# Minibinder variants against a phosphotransferase EIIA protein

The target is phosphoenolpyruvate-dependent sugar phosphotransferase system EIIA 2, from Fusobacteriaceae.

Target sequence: MIRKILKEDNIHLNIESKNKEDIINILANSLEKTGDLVNKNIFIEDIFKRESQGITGLESGLAIPHGKSMGVKNTSLAVARLKHPIEWETLDGDPVDLIVLFAVTLEDKNDTHIKILSKVAGNLAEDENVKFLKEVQDKNEIIKILGKEW

Starting binder: MTKREAQALVARKYTYLRGIRKVFLRFLGDFSAGHSEELRQAGKQVINDIVDRLFAALDRERARVNA

Folding the sequences together gives this model.
């Protein structure tokens, strides 16, 4: 189920990034390489439009940048775990080192996708899951945690 | 950690859970535009159920700290 929207090639562990713009570009490049974007630049513009409209940084170093965009071919996720935290507007004022980027097609009417995205968001609301996401070394464990049934 | 410090941390966690609910409901709303109201409410219920369980766990933590 979750593997339909989260490919291992879009999970990046222990990478370096300098700031929000940089990591969003890295993850957008990743989604482009897996064939999940129609237009990377339009997608990035829509992500930053959403970023300007409100906070996407939660607590415990987690950010969930997201966008519904004409630039998205397939509704998909990309995940980055950073070696060093970067500045991000967050609920707790702390920087982020775990980014889950949500790319959604403009006309996504797939009820299953809404349920998967809600489940992923719910799993990210649990501090223990976020802690484990920062510790695991295996991309398959990332997928299992994000897709965990509750 | 002192009792007073533990109590302050719990209070901060309540604020964070309220913020998390708001962010996730906004997130779901951004993606569910164009879907039926029934599906949108079902998705909201999933988020609220998860967050309500986290509030319940936090209520137990507060009771433990205050004991």
């Amino acid at each position: 189920m979750i593997r339909k929207i989260l490919k291992e090639d879009n999970i990046h562990l222990n990478i370096e990034s300098k700031n929000k713009e940089d990591i969003i570009n890295i993850l957008a490049n990743s989604l482009e390489k897996t064939g999940d974007l129609v237009n990377k630049n339009i997608f990035i513009e829509d992500i930053f439009k959403r970023e300007s409209q409100g906070i996407t940084g939660l607590e415990s170093g987690l950010a969930i940048p997201h966008g519904k965009s004409m630039g998205v071919k397939n509704t998909s996720l990309a995940v980055a775990r950073l070696k060093h935290p970067i500045e991000w507007e967050t609920l707790d004022g702390d920087p982020v080192d775990l980014i889950v980027l949500f790319a959604v097609t403009l006309e996504d009417k797939n009820d299953t996708h809404i349920k998967i995205l809600s489940k992923v968001a719910g799993n990210l609301a649990e501090d223990e899951n976020v802690k484990f996401l920062k510790e695991v070394q295996d991309k398959n464990e990332i997928i299992k945690i994000l897709g965990k049934e509750w | 950690m002192t009792k007073r410090e533990a109590q302050a941390l719990v209070a901060r966690k309540y604020t964070y859970l309220r913020g998390i609910r708001k962010v996730f409901l906004r997130f779901l709303g951004d993606f569910s535009a164009g879907h039926s109201e029934e599906l949108r409410q079902a998705g909201k219920q999933v988020i609220n159920d998860i967050v309500d369980r986290l509030f319940a766990a936090l209520d137990r933590e507060r009771a433990r700290v205050n004991a």

All structures and outcomes here come from computed predictions, not from measurements.

1. Phe31Tyr with Arg53Pro comes out behind the starting design in the prediction. Neither design is placed reliably on the target, so contacts cannot explain the result. Proline may disrupt the binder's second helix, but its effect cannot be separated from the tyrosine's.

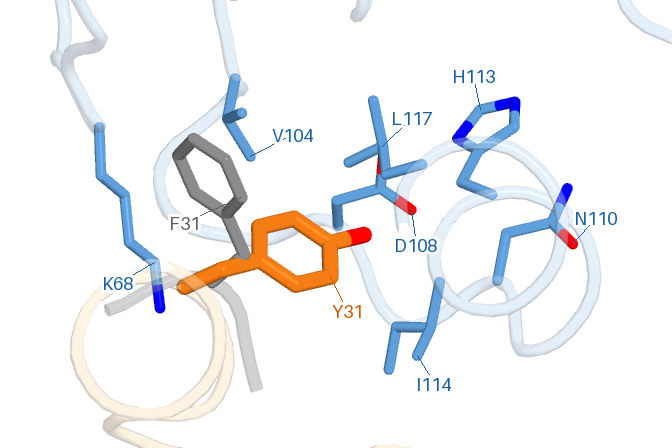
Phe31Tyr, with the old side chain gray, the new one orange and target residues, including Lys68, Val104 and Leu117, blue. The close-ups each come from a single predicted structure, whose polar contacts are dashed; the description keeps to bonds found in a majority of the models.

2. Asp30Ser with Leu54Pro also falls behind the start. The binder's placement remains uncertain. A helical proline is again a plausible liability, though the first helix loses a charge at the same time.

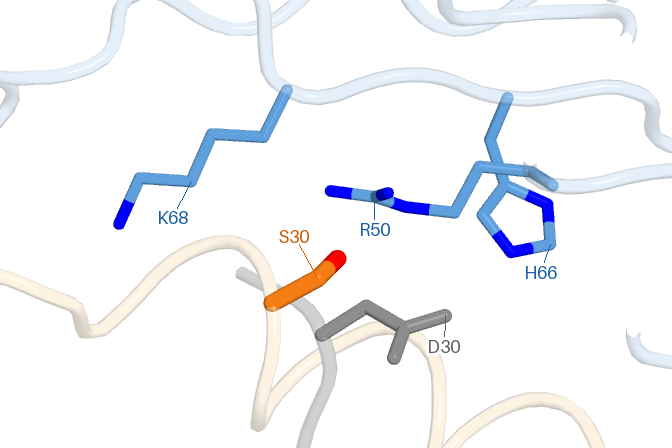
Asp30Ser with target Arg50, His66 and Lys68.

3. Arg26Asp with His35Ser finishes about level with the start. A charge reverses in the first helix and a loop side chain shrinks, with no dependable model of the complex to interpret.

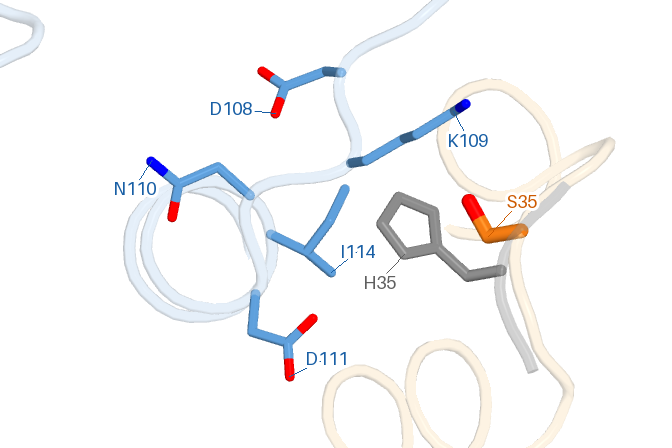
His35Ser with target Asp108, Asp111 and Ile114.

4. Ser32Asp leaves the prediction essentially unchanged. An added negative charge at the end of the first helix does not settle the binder's placement, and the starting design stays.

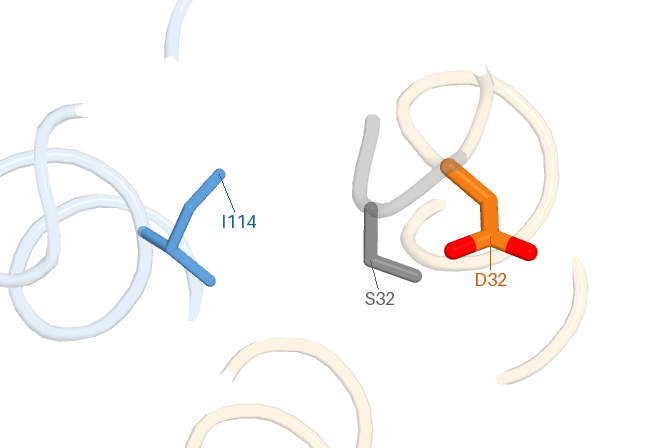
Ser32Asp with target Ile114.

5. Leu54Arg comes out far ahead and becomes the best design so far. The binder now has a well-defined placement, in which this second-helix arginine forms salt bridges with target Glu59 and Asp127 and a hydrogen bond to the backbone of target Ala125. A long, positive side chain probably suits this acidic patch, where leucine can offer neither interaction.

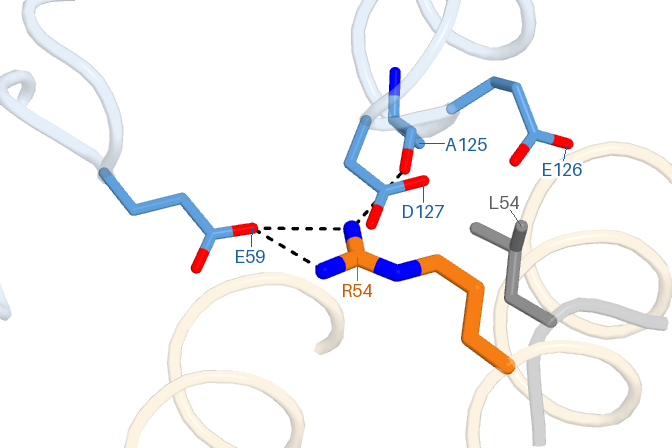
Leu54Arg with target Glu59, Ala125 and Asp127.

6. Phe24Asn drops far behind the best design so far. The first-helix phenylalanine rests against target Leu58, Ile64, Ala121, Leu124 and Ala125, whereas asparagine only grazes that surface. The smaller, polar side chain likely leaves this hydrophobic patch poorly covered.

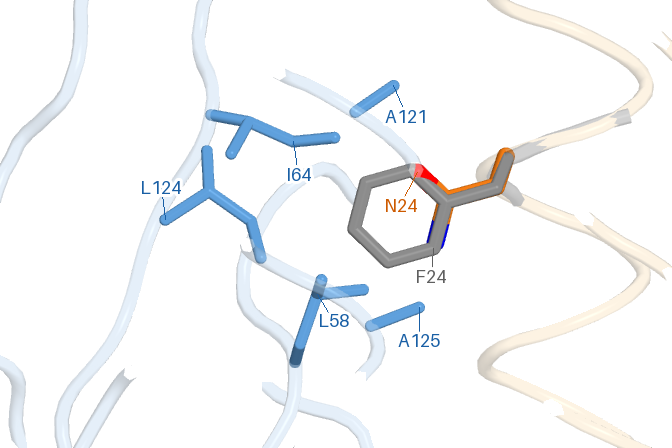
Phe24Asn with target Leu58, Ile64 and Leu124.

7. Ile50Val moves ahead in the prediction and is carried forward. On the second helix, valine keeps isoleucine's contacts with target Gly122, Ala125 and Glu126 but gives up Trp150. The shorter side chain may sit more comfortably against the target helix, although no new contact accounts for the gain.

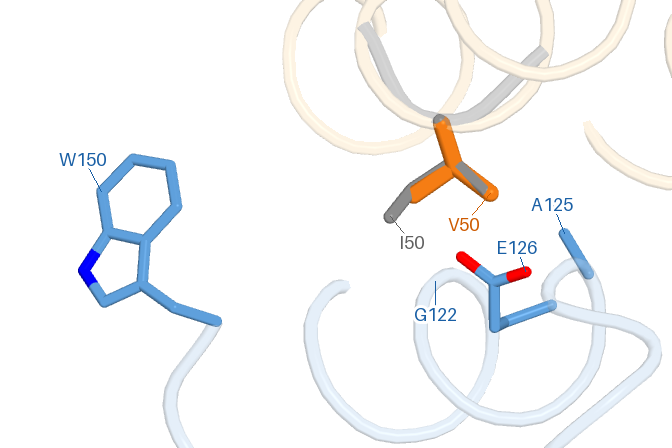
Ile50Val with target Gly122, Ala125, Glu126 and Trp150.

8. With Leu28Ser, the variant lands far behind. Leucine in the first helix touches target Ser118, while serine has no stable partner. Binder Phe31 also loses target Gly67 and Lys68, although binder Ile20 and Val23 gain target Leu91. Serine's polarity and weaker helix preference may unsettle this stretch.

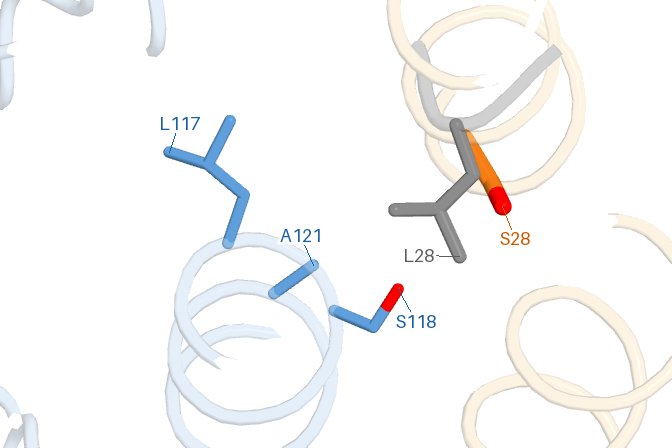
Leu28Ser with target Leu117, Ser118 and Ala121.

9. Leu39Arg comes out behind. The second-helix leucine lies against target Asp111, Ile114 and Lys115. Arginine keeps the latter two but brings its positive charge near that lysine, so repulsion is a likely cost.

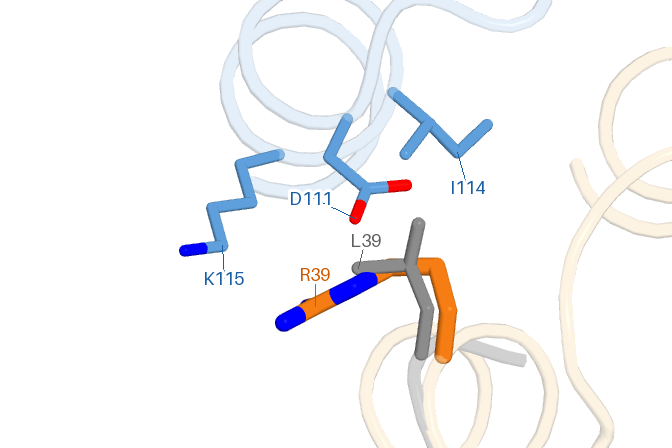
Leu39Arg with target Asp111, Ile114 and Lys115.

10. Tyr16Ile and Phe31Ile together come out ahead, and both first-helix substitutions are kept. Position 16 retains target Asp92 and releases Leu91, which binder Ile20 now touches. Position 31 retains target Val104 and Leu117, trading the ring's contacts with His66, Gly67 and Lys68 for a hydrogen bond from its own backbone to Lys68. Smaller side chains may let the helix seat better, but neither substitution can be credited alone.

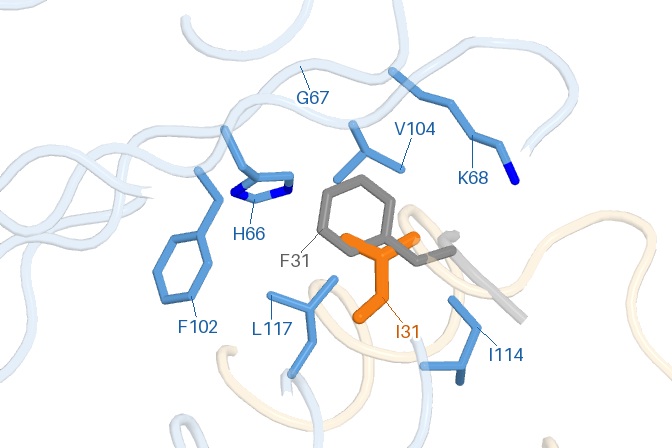
Phe31Ile with target His66, Lys68, Val104 and Leu117.

11. Ile20Ala with Phe27Leu roughly ties the best design so far and is not kept. Alanine loses most of isoleucine's contact with target Leu58, Glu59 and Leu91, while leucine preserves the ring's contacts with target Ile64, His66 and Phe102 but not Ala121. Binder Ile16 reaches target Glu59 and Leu91, perhaps compensating.

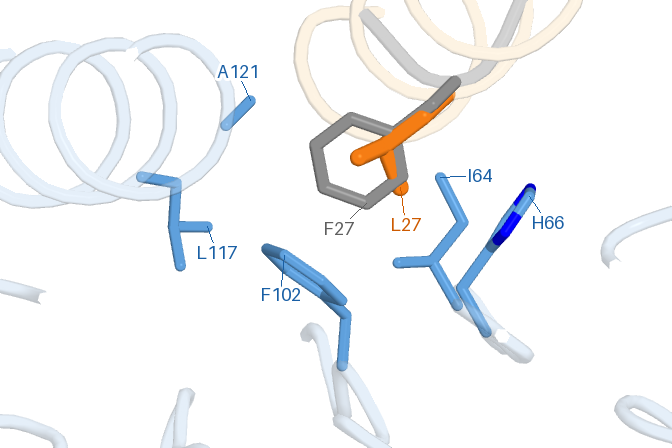
Phe27Leu with target Ile64, His66 and Phe102.

12. The prediction puts Ile31Arg with His35Phe behind. Arginine loses isoleucine's hold on target Lys68, Val104 and Leu117. In the binder's loop, histidine hydrogen-bonds to target Asp111 and the Asp108 backbone and touches Lys109, Asn110 and Ile114; phenylalanine, lacking polar ring atoms, keeps only Ile114. Either loss could explain the result.

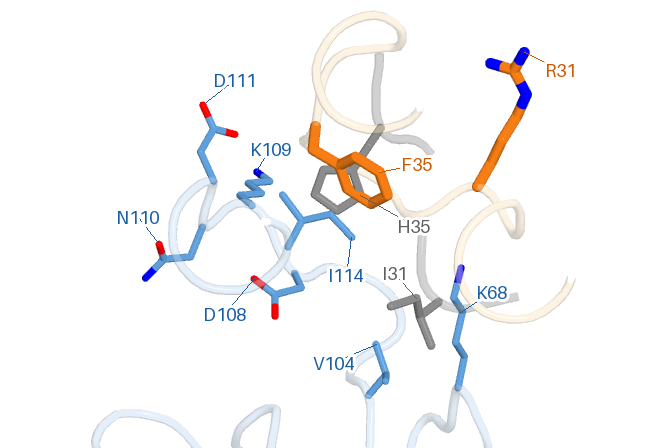
Ile31Arg and His35Phe with target Lys68, Val104, Asp111 and Ile114.

13. Val23Trp comes out about even and is not adopted. Valine touches target Ile55, Leu58 and Leu91; tryptophan hydrogen-bonds to the Ile55 backbone and spreads over Thr56, Leu58, Ile64 and His66. Further along the first helix, binder Arg26 and Asp30 lose contact with target Arg50, possibly offsetting the wider coverage.

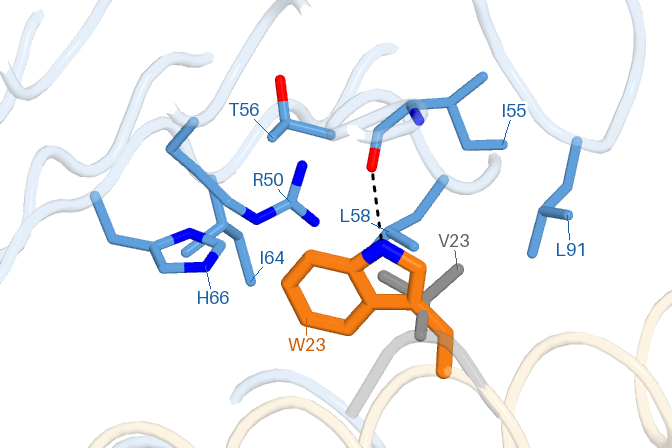
Val23Trp with target Ile55, Leu58, Ile64 and His66.

14. Asp30Glu makes little difference, so aspartate stays. Both acids form a salt bridge with target Arg50 and a hydrogen bond with target His66, suggesting that the site accommodates either length.

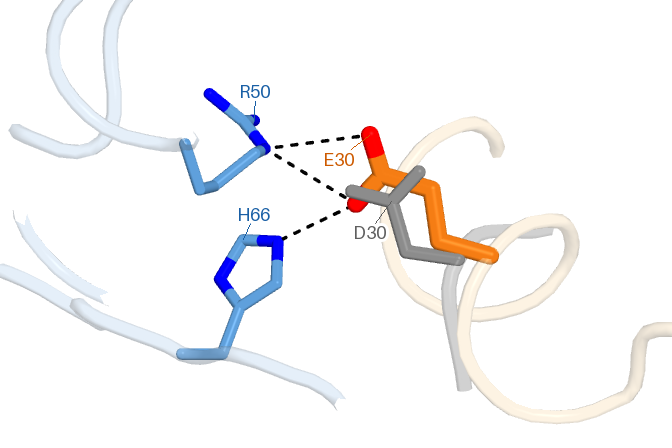
Asp30Glu with target Arg50 and His66.

15. Asp30Gly also finishes level and is set aside. The side-chain bonds to target Arg50 and His66 disappear, and the glycine backbone hydrogen-bonds to target Lys68. Either that compensates, or the salt bridge contributes little to predicted binding.

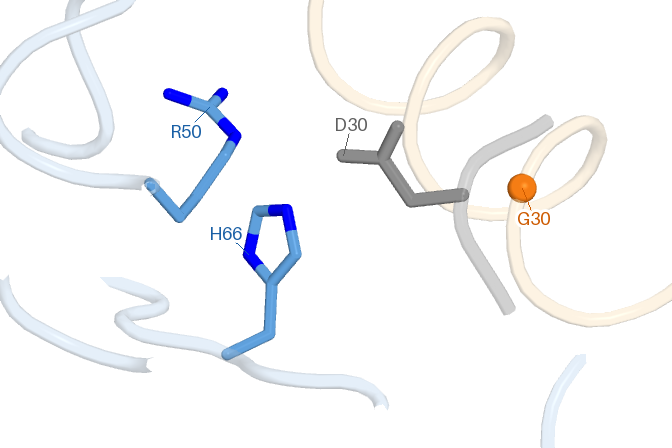
Asp30Gly with target Arg50 and His66.

16. Arg26Lys with Leu28Ala comes out neither ahead nor behind and is not retained. Like arginine, lysine hydrogen-bonds to target Gln53 while lying near the similarly charged Arg50. Alanine loses target Ser118, just as serine does in variant 8. That earlier setback may therefore reflect serine's chemistry more than the missing contact, though the surrounding sequences differ.

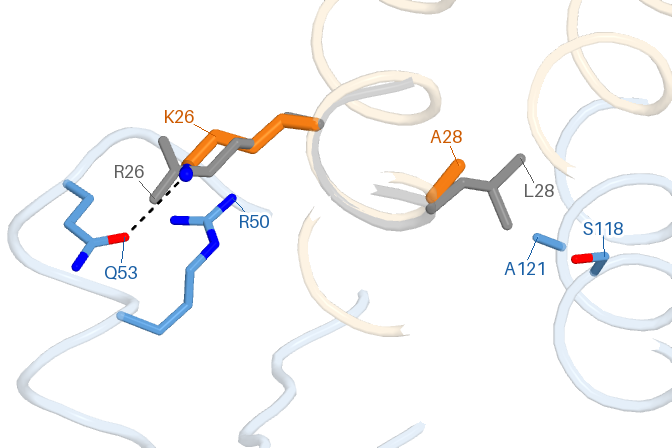
Arg26Lys and Leu28Ala with target Arg50, Gln53 and Ser118.

17. Ser32Asp, now made on the best design so far, is again about neutral, and serine stays. Serine only brushes target Lys68 and Ile114. The aspartate's backbone hydrogen-bonds to that lysine as binder Ile31 and Ala33 lose their bonds to it, apparently an even exchange.

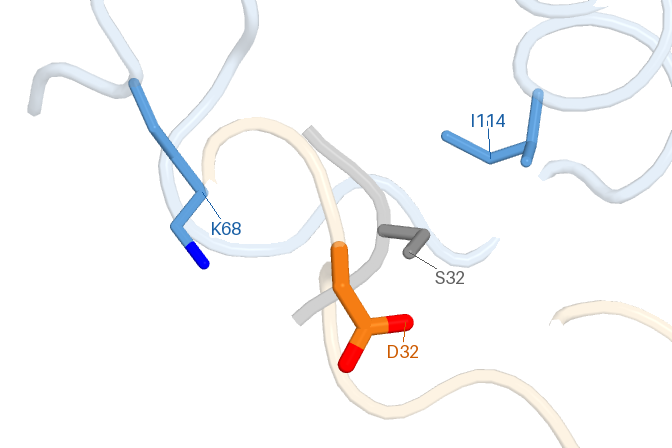
Ser32Asp with target Lys68 and Ile114.

18. Leu39Ile holds level in the prediction and is not carried forward. Isoleucine keeps target Asp111 and Ile114 but loses Lys115. Set beside variant 9, this suggests that staying nonpolar matters more here than exact shape.

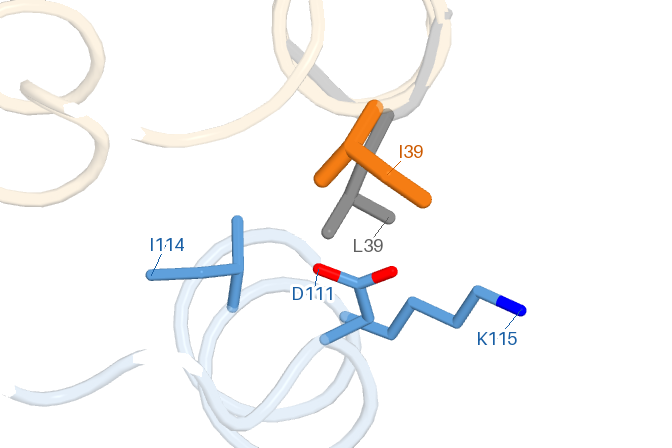
Leu39Ile with target Asp111, Ile114 and Lys115.

The best design overall carries Tyr16Ile, Phe31Ile, Ile50Val and Leu54Arg, and comes out far ahead of the start, with a confidently predicted interface.

Final binder: MTKREAQALVARKYTILRGIRKVFLRFLGDISAGHSEELRQAGKQVINDVVDRRFAALDRERARVNA

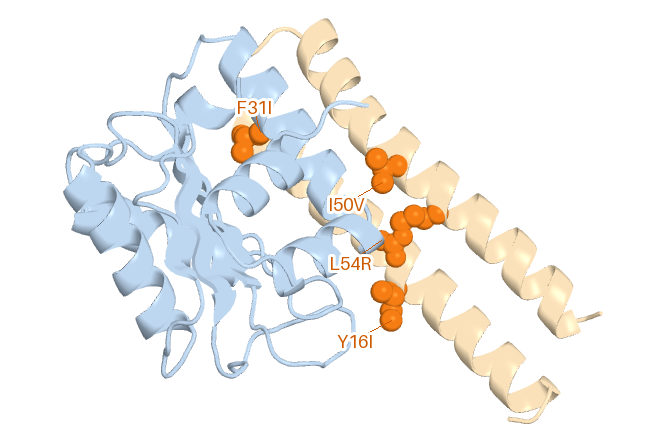
The final complex, with the target pale blue, the binder pale orange and side chains that differ from the start as orange spheres.

The predictions most clearly favor two binder features: arginine at 54, pairing with target Glu59 and Asp127, and a large hydrophobic residue at 24, where phenylalanine covers the patch around target Leu58, Ile64 and Leu124. They also prefer valine to isoleucine at binder position 50, and leucine or isoleucine at 39. Support for isoleucine at 16 and 31 and a hydrogen-bonding histidine at 35 comes only from paired substitutions. Position 28 appears to suit a nonpolar helix former, while 20, 23, 26, 27, 30 and 32 accept some variation without benefit.

The predictions argue against a small polar residue at binder position 24, serine at 28, and positive charge at 39 beside target Lys115. They also disfavor arginine at 31 combined with phenylalanine at 35 and, less certainly, proline in the second helix.